Shaping a nanobody to the surface of NapD

The site on the chaperone NapD, from Gammaproteobacteria, poses a problem of mixed chemistry. Its strands carry greasy side chains close to glutamates, and lysine and arginine stand on a helix nearby. A binder has to cover the nonpolar patches without cutting charged groups off from water and leaving them unpaired.

The target sequence is: MAAPTHISSLLVHVRPELLAAVKANLRQLEGLELHQESPQGKLVVVLETEHERHILARIEQINALPGVLNAALVYHELLEAEGDAE

The starting binder, a nanobody of 124 residues, is: QVQLVESGGGLVQAGGSLRLSCAASRRTSRIFSMAWFRQAPGKEREFVAKINRYGTYATYGDSVKGRFTISRDNAEYLVYLQMDSLKPEDTAVYYCAAATRPSNSIGEGAFKYWGQGTQVTVSS

Predicted starting complex, target first:
């Protein structure tokens, strides 16, 4: 039985004056995609991880980026390994 | 596997509009972002636009920003590219592509499934 994929959404609050810099740093991270942004510094990012503990590691990594005030998990789902996925 | 089929290409006058469509051959929860690329004769394939899984966030190449709009109908697994204010420089084969993982990359390697392309020709 193949392991499921974890899909998590995070709400990331950033200093608005550093929004562009934070977005640039987020783009360097694998398995992460920006899904929403506001000029006020609220971002939604979606993560793919192979294990639940990797979600916490990604949250910690994002929180450490310059300009990030906090990152919080707001949604989580499991995608089962089906035959039409890799 | 998933097959992508583009439609809506054709010949159009400069300043005109055209709407491309892309349909997936089967519905699957593993399709995340979808994108349009284009390739003009003798040039590298170029990123045009990408839309996230939910249809709520789009990214555009600089040369088309403000003129093209990507949108998505998730109930029908359809993606559209509305092309306005067309220029001869927009002449290319347009390809639909789909990613199976979240990624901010706009490079070709981020996309697993590709359509065969549809020709868009913009005359002056």

All structures and all shifts in binding described here come from computation, with nothing measured. Residues are numbered sequentially along each chain, without an antibody numbering scheme. Every change is made in the binder, and each mutant is compared with the parent sequence, meaning the best design up to that point.

1. What do R30K, Y54E and Y113R together do to the strength of the complex? They are predicted to weaken it. In the parent, R30 in CDR1 hydrogen-bonds to the target's T5 and rests on L79, Y54 in CDR2 lies against the target's H35, and Y113 in CDR3 only grazes the target's D84. The mutant has no reliable modelled position on the target. Lysine offers fewer hydrogen-bond donors than arginine, and glutamate brings negative charge to an acidic surface, but the loss cannot be assigned to any one change.

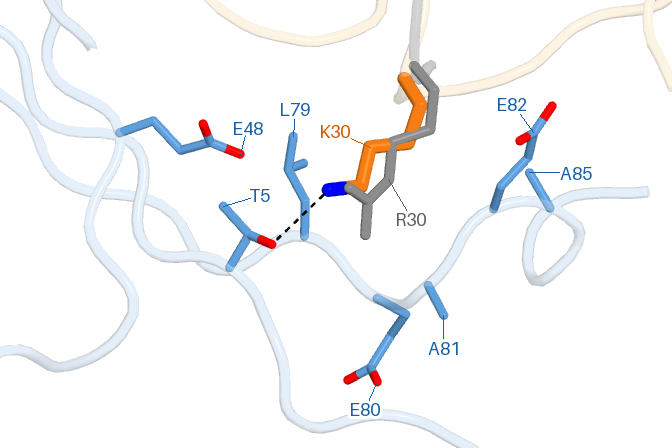
R30K near the target's T5, L79 and E82, with the old side chain gray, the new one orange and target residues blue. The close-ups each come from a single predicted structure, whose polar contacts are dashed; the text follows the consensus of the predictions, so the two can differ.

2. Is the P102F mutant a gain or a loss for binding? Seemingly a loss, by prediction. P102 in CDR3 nestles against I7, V46 and E48 on the target's strands. With phenylalanine, no convincing complex forms in the model. The patch is partly nonpolar, but an aromatic ring is probably too bulky for the space.

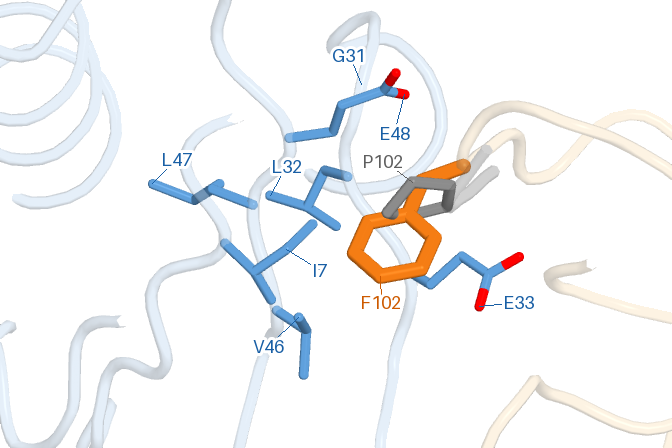
P102F with the target's I7, V46 and E48.

3. How does P102V affect the bound state? The computed bound state is stabilised. Valine gives up proline's contact with the target's I7, keeps V46 and E48, and also meets G31, L32 and E33. Its backbone now hydrogen-bonds to E48. Valine is compact and nonpolar like proline but has a backbone NH to donate, which may explain the gain. This mutant becomes the parent sequence.

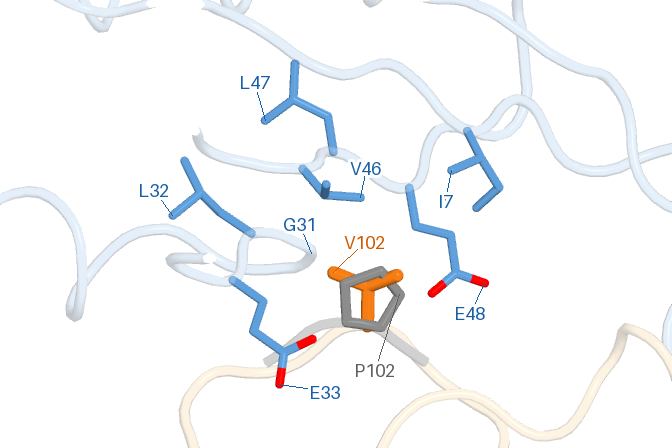
P102V among the target's G31, L32, E33, V46 and E48.

4. What does F32Y do to the strength of the complex? It weakens it greatly in the prediction. The binder's F32, in CDR1, sits against the target's I7 and L79, and the tyrosine mutant cannot be placed with confidence. The only addition is a hydroxyl, which probably crowds this greasy patch or loses its water without finding a partner.

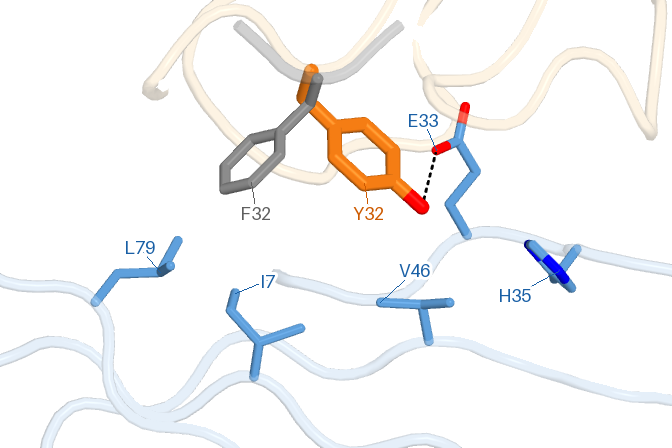
F32Y beside the target's I7 and L79.

5. Do R53L, Y57H and S103K together amount to a gain or a loss? Seemingly a large loss of predicted binding. In CDR2, R53 forms a salt bridge with the target's E77, while Y57 lies along the target's strand from L34 to E37 and hydrogen-bonds to E37. S103 in CDR3 only brushes the target's L32 and E33. The mutant gives no dependable arrangement. It removes a charge pair, shrinks a well-packed ring and adds a long cation all at once, so their separate costs are unclear.

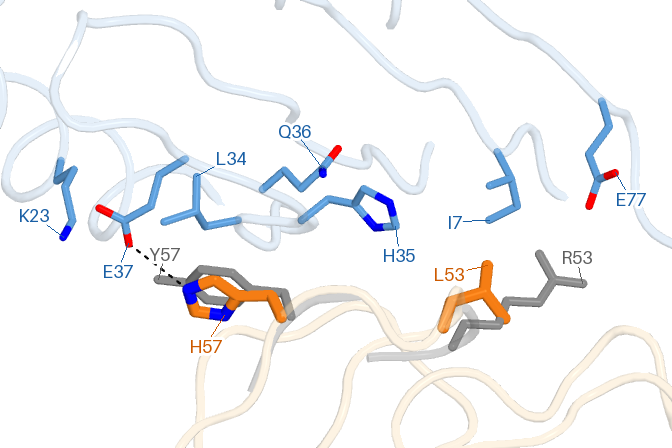
Y57H and R53L with the target's L34, H35, Q36, E37 and E77.

6. How would you describe the impact of Y57S on the bound state? The modelled bound state is destabilised, and its geometry becomes uncertain. Serine retains a hydroxyl but has no ring to cover the target's L34, H35 and Q36. It is probably also too short to take over tyrosine's hydrogen bond to E37.

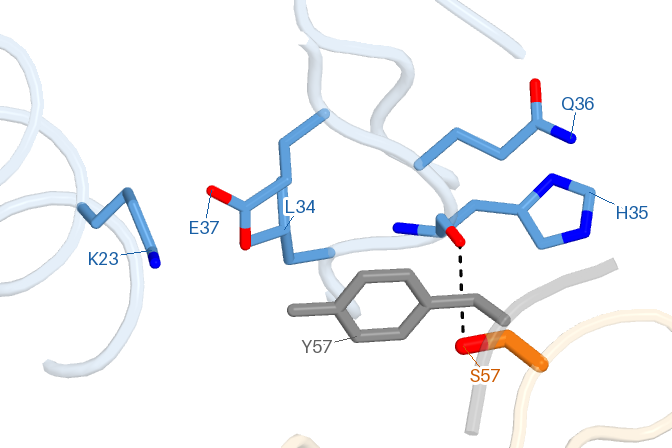
Y57S alongside the target's strand from L34 to E37.

7. What does S103E do to the strength of the complex? It is expected to weaken it. Like serine, the glutamate hardly reaches the target's L32 and E33. Next door, however, the binder's N104 loses its contact with E33 and its hydrogen bond to the backbone of L34, while the binder's T28 gains a hydrogen bond to the target's E82. A negative charge near E33 may be nudging CDR3 out of place.

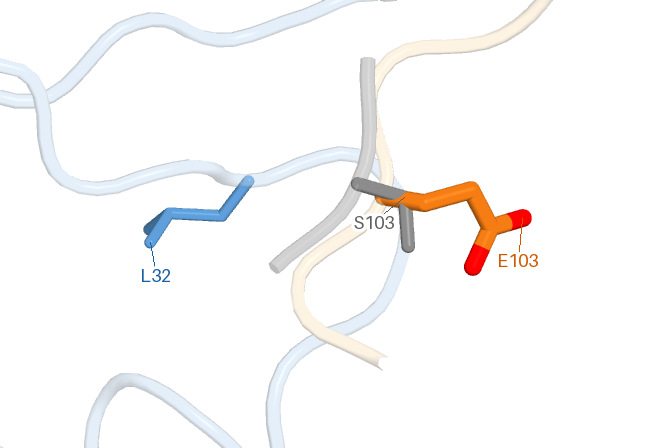
S103E near the target's L32.

8. In your view, is Y57E a gain or a loss for binding? The prediction points to a heavy loss, with no trustworthy placement of the binder. Glutamate removes the ring that lies on the target's strand and puts an acid where tyrosine bonds to the target's E37. Repulsion between like charges could explain why it fares worse than serine.

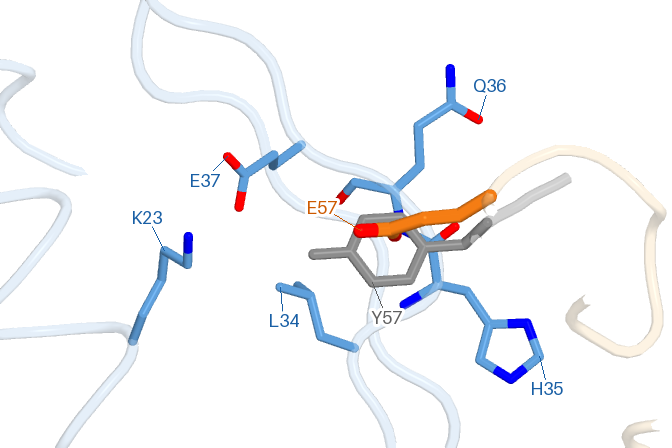
Y57E with the target's K23, H35 and E37.

9. How does R53L on its own affect the bound state? It is destabilised in the calculation, which finds no well-defined complex. Leucine cannot keep arginine's salt bridge to the target's E77, and its side chain offers no hydrogen bond to any other nearby acid. The setback is smaller than in mutant 5, suggesting that Y57H, S103K or both add to the cost there.

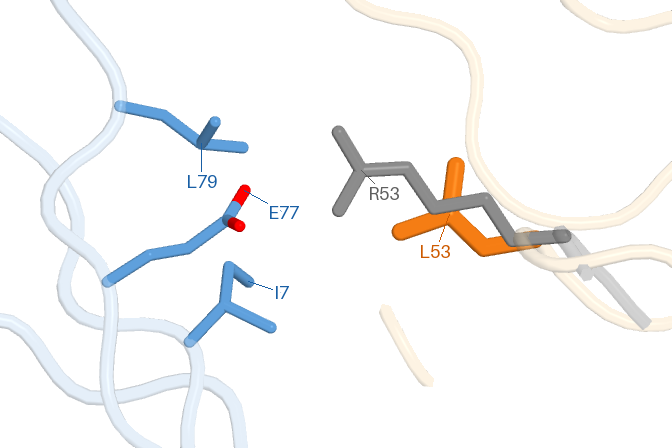
R53L near the target's I7, E77 and L79.

10. What does R26L do to the strength of the complex? Nothing notable is predicted. R26 in CDR1 only skims A85 and E86 at the end of the target chain, and leucine makes no lasting contact. The binder's R30 also loses a salt bridge that it makes to the target's E48 in this parent, at no evident cost. The parent sequence is kept.

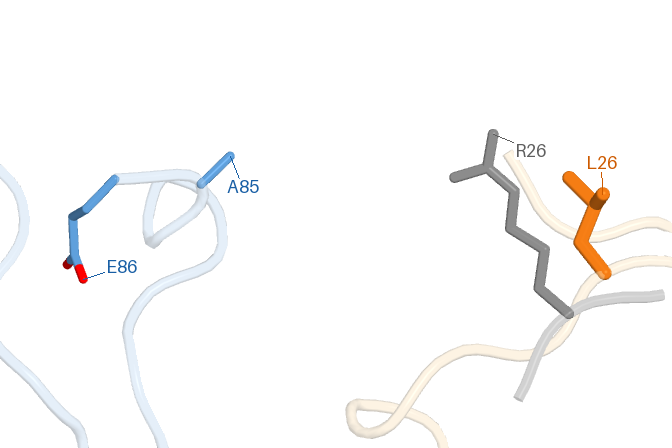
R26L near the target's A85 and E86.

11. Is the R26K mutant a gain or a loss? Seemingly neither, as computed binding is about level and the parent stays. Lysine preserves the positive charge, yet it has no persistent hold on the target's acidic tail. With leucine and lysine faring alike, position 26 appears to lie outside the working interface.

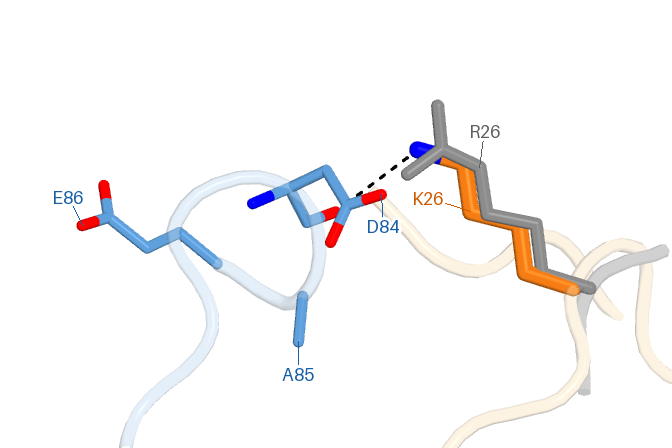
R26K beside the target's D84, A85 and E86.

12. How would you characterise the impact of R53T? The bound state is predicted to be stabilised. The salt bridge to the target's E77 goes, and threonine hydrogen-bonds to the target's E33 through both side chain and backbone. Elsewhere in the binder, N52 gains a hydrogen bond to the backbone of the target's L34, Y54 reaches V46, and the backbone of R30 bonds to E82. In exchange, the binder's R30 and K50 lose salt bridges to E48 and E33 respectively, and F32 slips off L79. The E77 bridge is thus dispensable, and a small polar group seems to let CDR2 settle against the strand in a way leucine cannot. R53T joins P102V in the parent sequence.

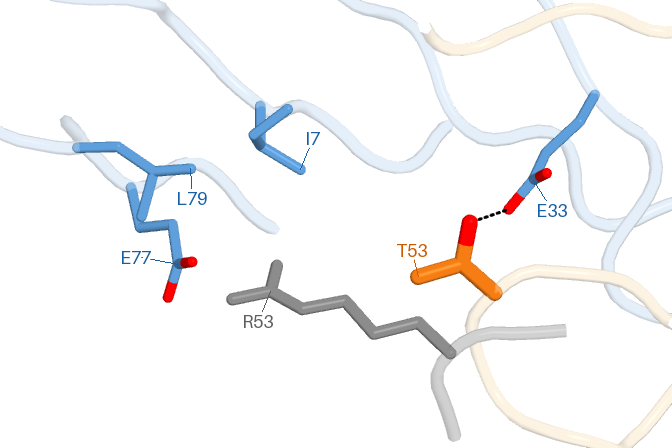
R53T with the target's E33 and E77.

13. What does Y57T do to the strength of the complex? It sharply weakens the modelled complex, leaving no credible binding position. In this parent, Y57 still lies against the target's L34, H35 and E37 and hydrogen-bonds to E37. Threonine, like serine, has a hydroxyl on a short side chain. Every replacement tried here suggests that tyrosine's broad ring and long reach are hard to do without.

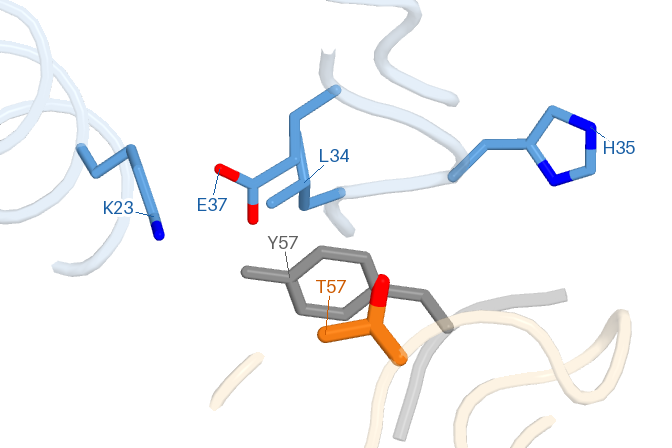
Y57T facing the target's L34, H35 and E37.

14. Would you call N104S a gain or a loss for binding? Seemingly a gain, according to the model. N104 in CDR3 touches the target's R27, L32 and E33 and pairs backbone to backbone with L32. Serine keeps that pairing and the R27 contact, sheds the other packing, and adds a side-chain hydrogen bond to the backbone of L32. Its short hydroxyl probably suits this close approach to the strand. N104S is carried into the parent sequence.

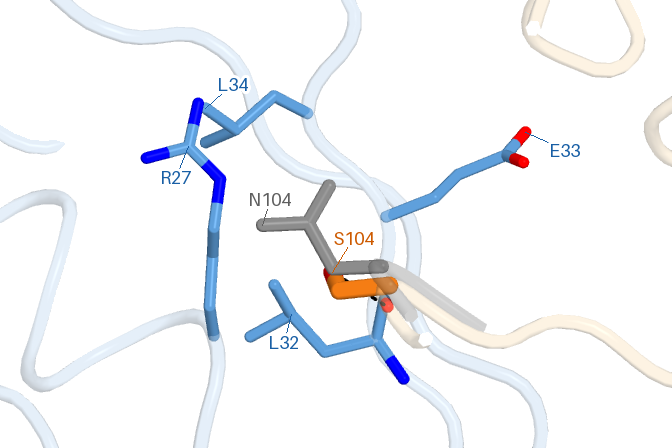
N104S with the target's R27, L32 and E33.

15. How do S29R, R30I and S104N together affect the bound state? It is strongly destabilised in the prediction. In CDR1, S29 scarcely meets the target's E82, and arginine in its place leans on D84. Isoleucine at 30 keeps the contact with the target's L79 but loses R30's hydrogen bond to the E80 backbone and all its ties to E82, including a salt bridge. Returning to asparagine at 104 regains contact with the target's E33 but forfeits serine's side-chain bond to L32. That reversal presumably costs something, given mutant 14, and the lost R30 bonds may add to it, though the shares cannot be separated.

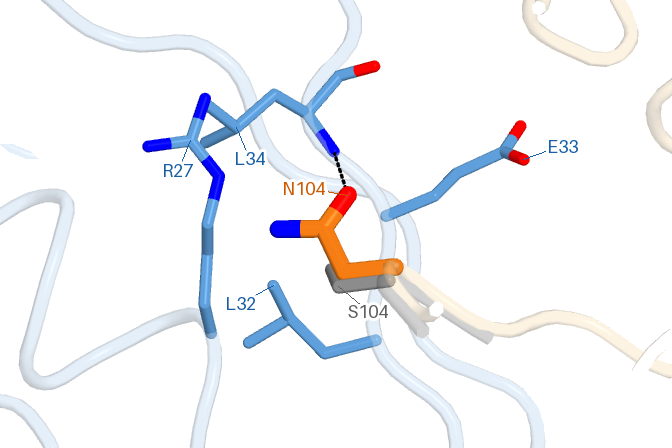
S104N with the target's R27, L32 and E33.

16. What do S29G, Y54H and R101H together do to the strength of the complex? They are predicted to strengthen it. Glycine at 29 drops a marginal contact with the target's E82. Histidine at 54 stays on the target's H35 but leaves V46. In CDR3, histidine at 101 still rests against the target's E48, with a hydrogen bond in place of the salt bridge. The binder's F32 gains contact with the target's I7, while R30 loses its salt bridge to E82. Smaller side chains may allow a closer fit, but the contacts do not clearly explain the gain, and no single change can claim it. All three are kept.

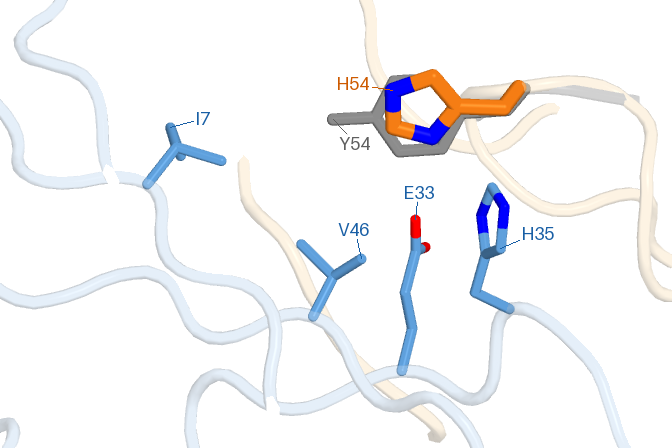
Y54H near the target's H35 and V46.

The best design overall is mutant 16, which carries S29G, R53T, Y54H, R101H, P102V and N104S. Its predicted binding is far better than that of the starting design, and its interface is modelled with confidence.

The final sequence is: QVQLVESGGGLVQAGGSLRLSCAASRRTGRIFSMAWFRQAPGKEREFVAKINTHGTYATYGDSVKGRFTISRDNAEYLVYLQMDSLKPEDTAVYYCAAATHVSSSIGEGAFKYWGQGTQVTVSS

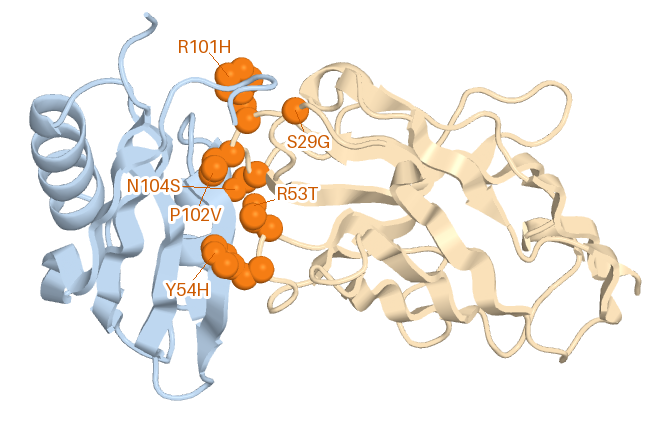
The whole final complex, with the target pale blue, the binder pale orange and the side chains that differ from the start as orange spheres.

What does this target want from a binder? The predictions favor close packing and hydrogen bonds along its stretch from G31 to E37. In CDR2, that means a small polar threonine at 53 for the target's E33, and tyrosine at 57 to cover L34 and H35 and bond to E37 and K23. The binder's N52, H54 and T56 support them at L34 and H35. In CDR3, the predictions favor a compact valine at 102, its backbone free to bond to the target's E48, and serine at 104 to meet the L32 backbone. Histidine at 101 also bonds to E48, although it is never tested alone. In CDR1, phenylalanine at 32 covers the target's I7 and L79, and R30 bonds to T5 and the E80 backbone, though its own contribution is not isolated.

The predictions argue against an aromatic ring at binder position 102, an added hydroxyl at 32, leucine at 53, short or acidic side chains at 57, and glutamate at 103. Position 26 makes little difference. Although the target is acidic, the favored design gives up several salt bridges, so fit and well-placed hydrogen bonds appear to matter more here than positive charge.